Engineer: What surface does this 65-residue minibinder cover on its target, a DUF1840 domain-containing protein from Alcaligenaceae?

The target sequence is: MLIKFVSKASGSILMLAKDALPVLIAAGKHFDNDEVPPRGVFTVAQLPTALVNLKEAMHNAVEPEEREDEDLPKQKLNIVQAVGFKQRAFPLFEMLREAEKAGVDVMWEPADSPW

The starting binder is: SPALREIAEIAAEDPWDLELIQEAVREFLAAGGRDPRKLIERLLKVARMMGQSNRAFLAWRRENQ

Co-folded model of the target and the binder:
């Protein structure tokens, strides 16, 4: 399932629900059965805590292995196909930060909504 | 087509999740989409959003090294 994050303060972000799950949990959300609901919100009141939590999680995250001289290309290829937590989280972190500055909510919805 | 060339160029330069692209195609078809030109247009929008996010992240990381 593709999820679209939206805010009046920022451009939209697309993410697979499976990739959004760890980012949303890091930002302070809790979901039954570890499944992202099709729709959700970070209200203005929730933004400061979400930002602190997500920033800390991004600081502590282990990135996918970067290119190293000792790694074979095929080993590197298998690792590099994974996009890191920081890279997925950063656009949402920016959106949350801009939303807090502007005093607006951040929402997510199914990506098959009108584009 | 120019749209297909742009999609291929973005995919070659930026790390992105092929699974996300596959999901976009699946959702297009599930919504009743059948026009290849509309599919290509949708995929171009997806590719641009992913590329924009990747470039913004990489620029931020360079400035904060």
């Amino acid at each position: 399932m593709l999820i679209k994050f939206v805010s009046k303060a920022s451009g939209s972000i697309l993410m697979l629900a499976k990739d959004a799950l760890p980012v949303l949990i890091a930002a302070g959300k809790h979901f039954d059965n570890d499944e992202v609901p099709p729709r959700g919100v970070f209200t203005v009141a929730q933004l400061p805590t979400a930002l602190v939590n997500l920033k800390e999680a991004m600081h502590n995250a282990v990135e996918p292995e970067e290119r190293e001289d000792e790694d074979l290309p095929k080993q590197k290829l298998n690792i590099v196909q994974a996009v890191g937590f920081k890279q997925r989280a950063f656009p949402l972190f920016e959106m949350l930060r801009e939303a807090e500055k502007a005093g607006v909510d951040v929402m997510w919805e199914p990506a098959d909504s009108p584009w | 087509s120019p749209a297909l060339r742009e999609i291929a160029e973005i995919a070659a330069e930026d790390p992105w999740d092929l699974e996300l692209i596959q999901e976009a195609v699946r959702e297009f078809l599930a919504a009743g989409g059948r026009d290849p030109r509309k599919l290509i247009e949708r995929l171009l929008k997806v590719a641009r959003m992913m590329g924009q996010s990747n470039r913004a992240f990489l620029a931020w990381r360079r400035e904060n090294q």

Analyst: Its second and third helices cover a largely hydrophobic stretch of strands and the helices nearby. All structures and outcomes here are computed predictions, not measurements. Each round mutates the parent sequence, meaning the best binder so far, and only an improvement replaces it. I label target residues as such; all others are the binder's.

Engineer: Say whether D17E, L20K and E27L together raise binding.

Analyst: They don't; they lower predicted binding. In the parent sequence, D17 forms a salt bridge with target R88, while L20 and E27 rest against target L2, E27 also hydrogen-bonding to its backbone. The variant has no reliable placement. Putting a charge beside leucine and removing a hydrogen-bonding side chain are both plausible costs.

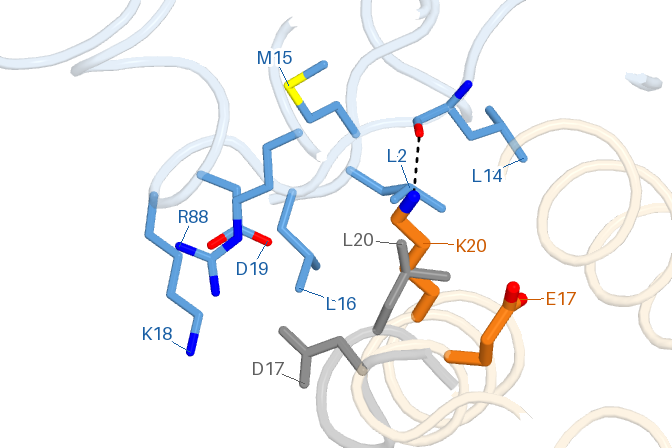
L20K and D17E near target L2, D19 and R88, with old side chains gray, new ones orange and target residues blue. In every panel, a dashed line is a polar contact in that particular model; the text follows the consensus of the predictions, so the two can differ.

Engineer: Does K38A weaken the interaction between binder and target?

Analyst: No, the modelled interaction tightens, and K38A enters the parent sequence. Neither lysine nor alanine at this third-helix position keeps contact with the target, so the contacts don't explain the gain.

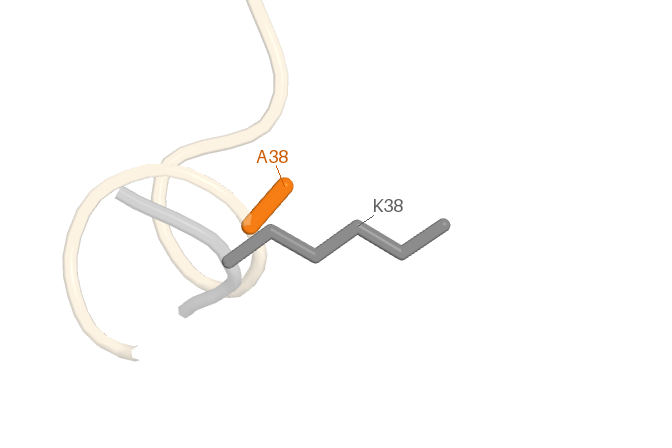
K38A, with no target residue close enough to draw.

Engineer: Does W16Y reduce how well the binder holds onto the target?

Analyst: Yes, the predicted hold is reduced. W16, in the second helix, makes backbone-to-backbone hydrogen bonds with target N78 and V80, whereas tyrosine lies against target R88. L20 also leaves target L14, and E19 nears the like charge of target D19. Any of these could contribute.

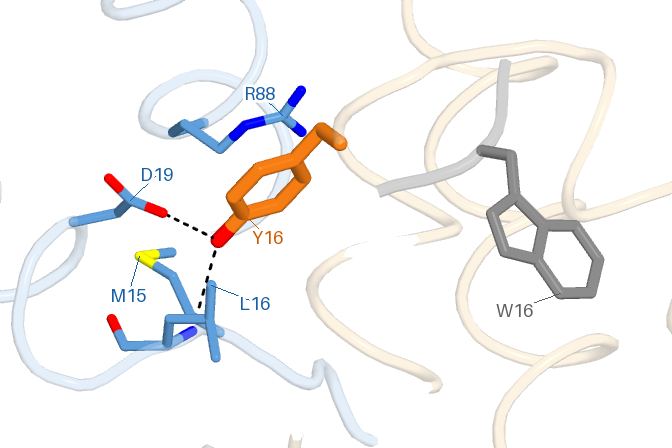
W16Y near target L16, D19 and R88, with the old binder laid onto the new pose.

Engineer: Say whether L18V, E23L and A56D raise binding.

Analyst: They don't; predicted binding falls sharply. E23 hydrogen-bonds to the backbone of target M1 and lies against target M1, L2 and L16. A56 grazes target F90 and E94, and L18 has no steady partner. The new arrangement is uncertain, but leucine cannot keep that hydrogen bond, and aspartate may repel target E94.

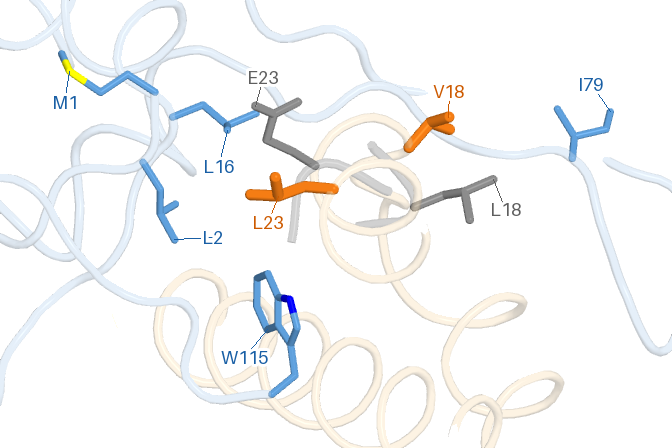
E23L and L18V, shown with target M1, L2 and L16.

Engineer: Does R61E weaken the interaction?

Analyst: Yes, it weakens the computed interaction. This reverses a charge in the third helix, but neither residue steadily touches the target, so the contacts leave the cause open.

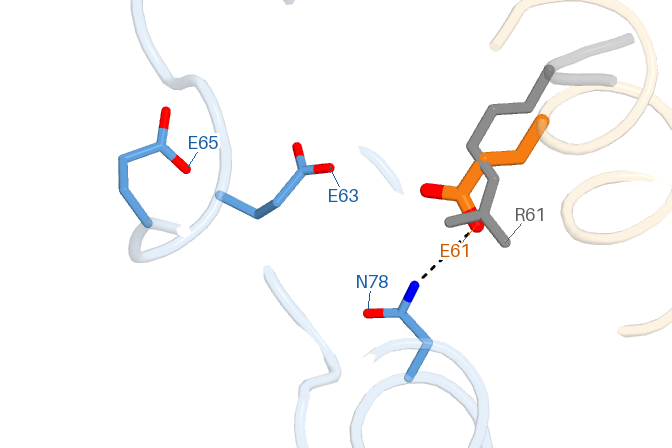
R61E, shown with target E63, E65 and N78.

Engineer: Do A12G, L18A and R42N loosen the binder's hold?

Analyst: Yes, the expected hold is much weaker. In the parent sequence, A12 brushes target N78, L18 lacks a lasting contact, and R42 hydrogen-bonds to the backbone of target A111. The variant cannot be placed with confidence. Asparagine may be too short for that bond, and glycine may destabilize the first helix.

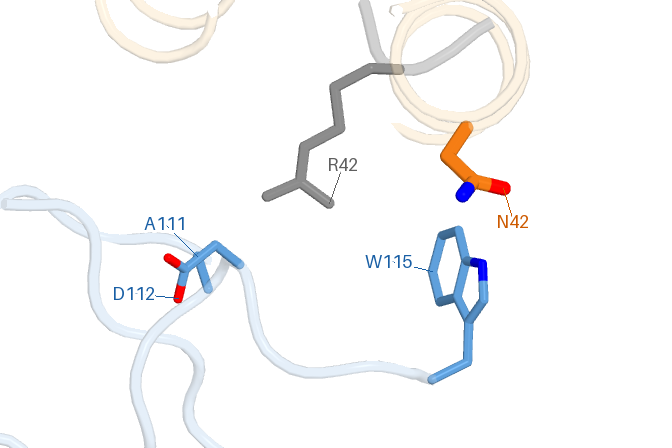
R42N near target A111, D112 and W115, with the variant laid onto the earlier pose.

Engineer: Say whether W16Y, M49I and M50R raise binding.

Analyst: They do in the prediction, and all three are carried forward. The binder shifts. In place of tryptophan's backbone bonds, Y16 hydrogen-bonds to the backbone of target L16 and nestles against target L16, D19 and R88. I49 covers target S12, I13 and L14, as methionine did. M50 had no steady contact; R50 sits near the like charge of target R88, which gains a salt bridge with the binder's D14. Since W16Y alone scores worse, its value seems to depend on the accompanying mutations.

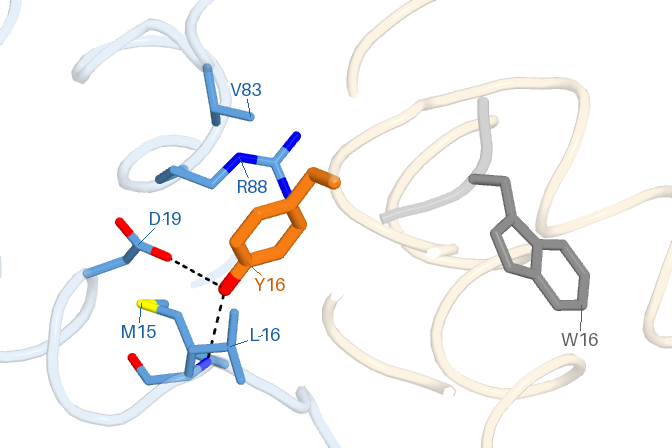
W16Y among target L16, D19, V83 and R88, with the old binder laid onto the new pose.

Engineer: Do E13R, E41R and S53D weaken the interaction?

Analyst: Yes, the modelled interaction weakens greatly. Positions 13 and 41 have no steady target partner before or after, and position 53 stays against target P91. D14 loses its bridge to target R88, and L20 leaves target L14. Aspartate may be costly to shield from water beside proline, though the two charge reversals could matter too.

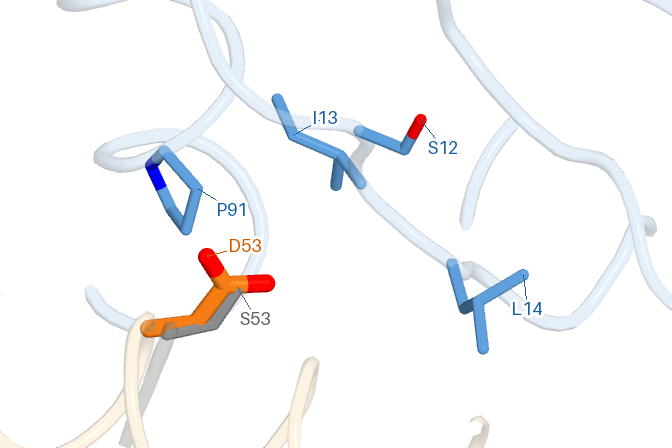
S53D near target S12, I13, L14 and P91.

Engineer: Do Y16W, V46I and I49M reduce the hold?

Analyst: Yes, the predicted hold drops steeply. Tryptophan touches target V83 and R88 but lacks tyrosine's bond to target L16. Methionine keeps only target S12, giving up target I13 and L14, while position 46 stays on target L14. This suggests that Y16 and I49 help anchor the parent sequence, though neither is isolated here.

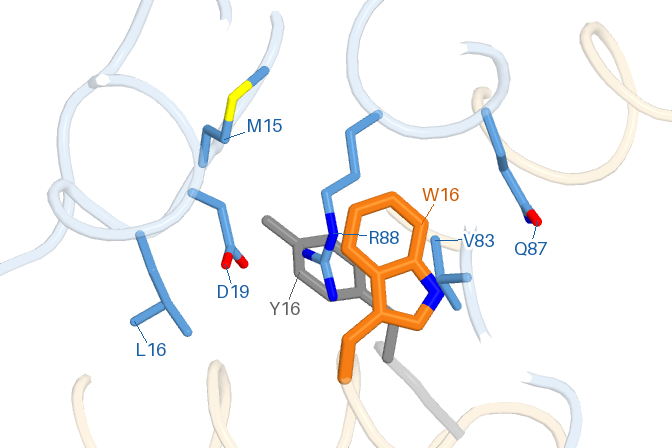
Y16W near target L16, D19, V83 and R88.

Engineer: Say whether D14W, E27H and V46F raise binding.

Analyst: They don't; computed binding is far lower. The loop residue D14 bonds to target Q87 and R88, whereas tryptophan only skims target Q87. Position 27 trades a hydrogen bond to the backbone of target L2 for one to target A111, and F46 stays on target L14. The binder shifts and Y16 loses target L16, perhaps because the added bulk fits poorly.

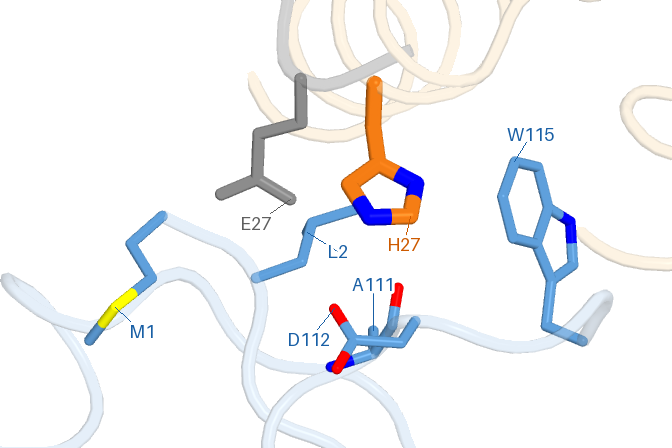
E27H near target M1, L2, A111 and D112.

Engineer: Do L20S, E27L and I49M weaken the interaction?

Analyst: Yes, the predicted interaction is far weaker. All three original residues meet the target's strands: L20 at target L2 and L14, E27 at the backbone of target L2, and I49 at target I13 and L14. No dependable pose emerges, but small, polar serine would probably cover those leucines poorly.

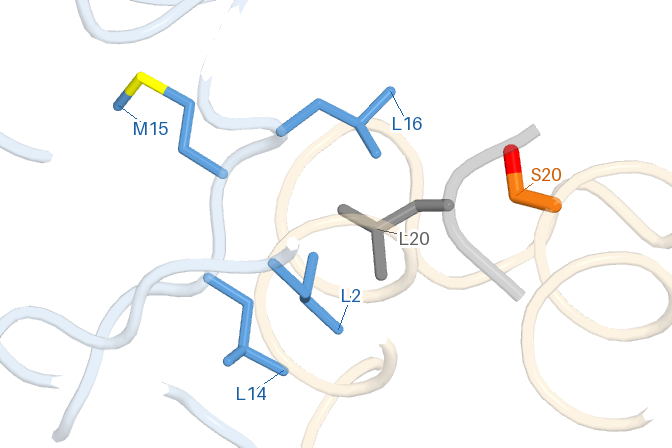
L20S near target L2, L14 and L16, with the variant laid onto the earlier pose.

Engineer: Do Y16W, L20I and I49Q reduce the binder's grip?

Analyst: Yes, the expected grip is greatly reduced. The mutations replace the tyrosine bonded to target L16, reshape the side chain on target L2 and L14, and put a polar amide where isoleucine covers target I13 and L14. Each could disturb the fit, but the new contacts are too uncertain to tell.

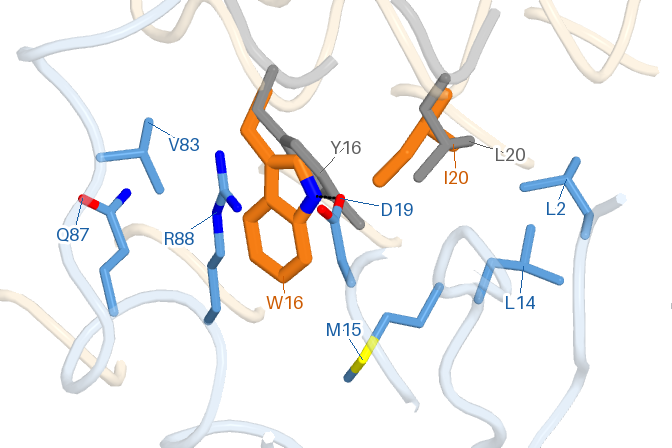
Y16W and L20I, shown with target L2, L14, D19 and R88.

Engineer: Say whether D17A raises binding.

Analyst: It does, by a large predicted margin, and it joins the parent sequence. Neither residue steadily contacts the target in this background. D14 even loses its bonds to target Q87 and R88, so the contacts don't account for the gain. Alanine generally favors helices more than aspartate does and may steady the second helix.

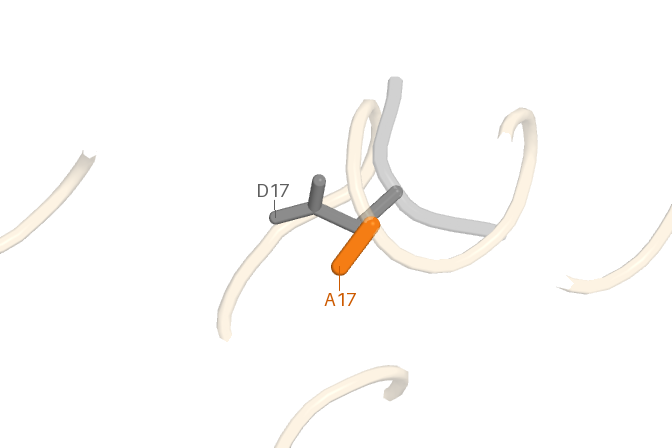
D17A, with no target residue near enough to show.

Engineer: Do Y16R, E19N and R42F weaken the interaction?

Analyst: Yes, the computed interaction weakens severely. In the parent sequence, Y16 hydrogen-bonds to target L16 and D19, E19 pairs with target K18, and R42 leans on target D112. The variant's position is unresolved. Neutral asparagine cannot keep a salt bridge, and phenylalanine seems a poor partner for aspartate.

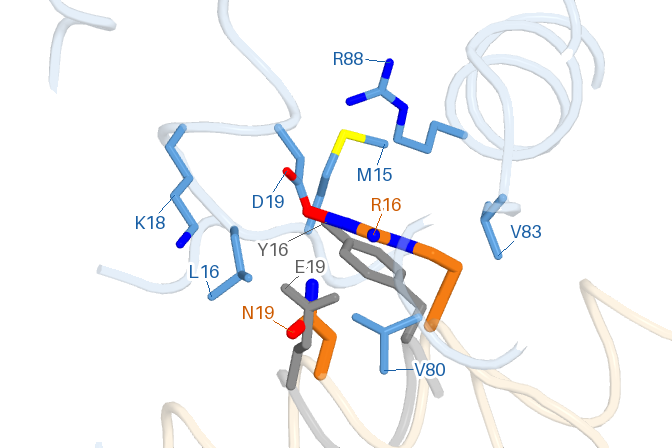
Y16R and E19N near target L16, K18, D19 and R88.

Engineer: Do A24V, K45I and Q52R reduce how well the binder holds on?

Analyst: No, the predicted hold becomes firmer, and all three are kept. A24 only grazes target L2, while the larger valine meets target W115, as F28 now does. Position 45 gives up its contact with that tryptophan, and position 52 has no steady partner either way. P15 also gains target V83, and E19 bridges to target R88. A hydrophobic seat for target W115 may help, but no single mutation can take the credit.

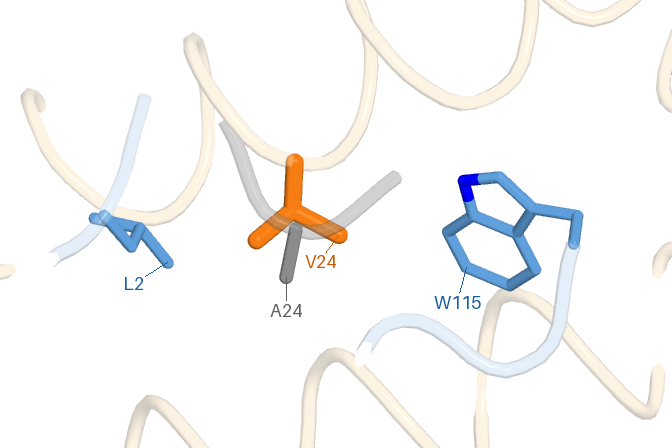
A24V with target L2 and W115.

Engineer: Say whether L20A, I49W and F57Y raise binding.

Analyst: They don't; modelled binding falls a long way. In the parent sequence, L20 touches target L16, I49 covers target I13 and L14, and F57 lies against target K86, Q87 and F90. There is no trustworthy pose for the variant. Alanine may leave a gap, tryptophan may crowd the strand, and tyrosine's hydroxyl may lack a partner.

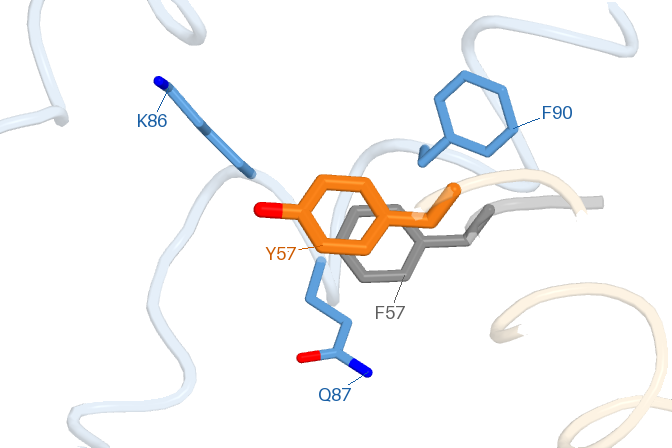
F57Y beside target K86, Q87 and F90.

Engineer: Do A3E, L20V and V24A weaken the interaction?

Analyst: Yes, they weaken the predicted interaction. Position 3 makes no steady contact, and position 20 moves from target L16 to target L2 and L14. Position 24 loses target W115, as do F28 and L39. That fits a role for V24 in seating the tryptophan, although the other mutations could contribute.

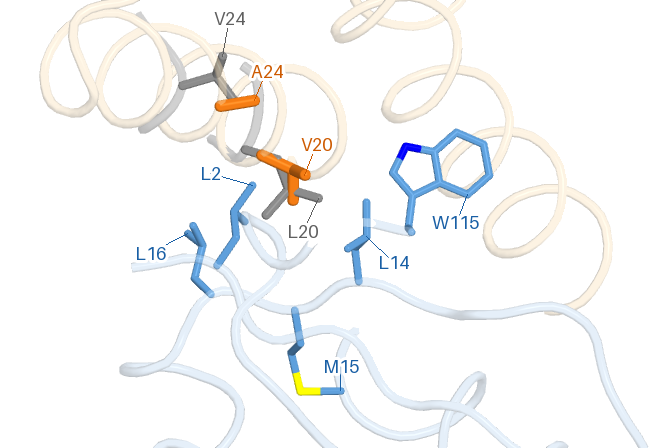
L20V and V24A near target L2, L14, L16 and W115.

Engineer: Do A12V, P15I and E27Y loosen the hold?

Analyst: Yes, the expected hold is far weaker. A12 has no steady partner, P15 rests on target V83, and E27 only brushes target M1, L2 and W115. With no reliable placement for the variant, the cause is unclear, though replacing proline may alter the start of the second helix.

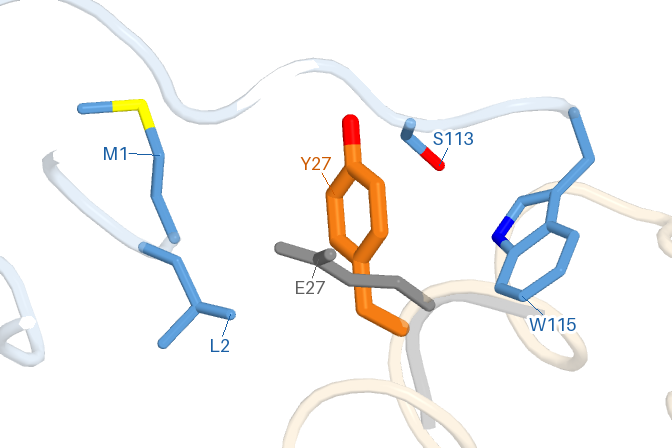
E27Y near target M1, L2 and W115, with the variant laid onto the earlier pose.

Engineer: Which design ranks best overall?

Analyst: The one carrying W16Y, D17A, A24V, K38A, K45I, M49I, M50R and Q52R. Its predicted binding is far better than the starting binder's, and its interface is modelled with confidence.

Its sequence is: SPALREIAEIAAEDPYALELIQEVVREFLAAGGRDPRALIERLLIVARIRGRSNRAFLAWRRENQ

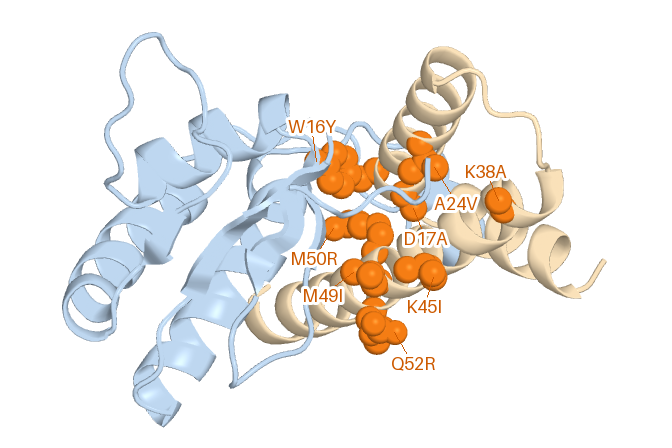
The whole final complex, with the target pale blue, the binder pale orange and side chains that differ from the start as orange spheres.

Engineer: What does this target want from a binder?

Analyst: The predictions favor aliphatic side chains over the strands, with L20, V46 and I49 covering target L2, I13, L14 and L16 between them. V24, F28, A31 and L39 give target W115 hydrophobic surroundings, and the aromatic F57 and W60 meet target F90.

Around this packing, they favor specific polar partners. Y16, in the company of I49 and R50, hydrogen-bonds to target L16 and D19. The acidic E19 pairs with target K18 and R88, E23 and R42 reach the backbones of target M1 and D112 respectively, and N54 bonds to target Q87. Alanine is favored at 17 and 38, the only gains traced to single mutations, although neither steadily touches the target.

The predictions disfavor glutamate at 61. On the less certain evidence of combined mutations, they also argue against small or polar residues at 20, bulky or polar ones at 49, aspartate at 53, and removing the polar bonds made by E19, E23 and R42.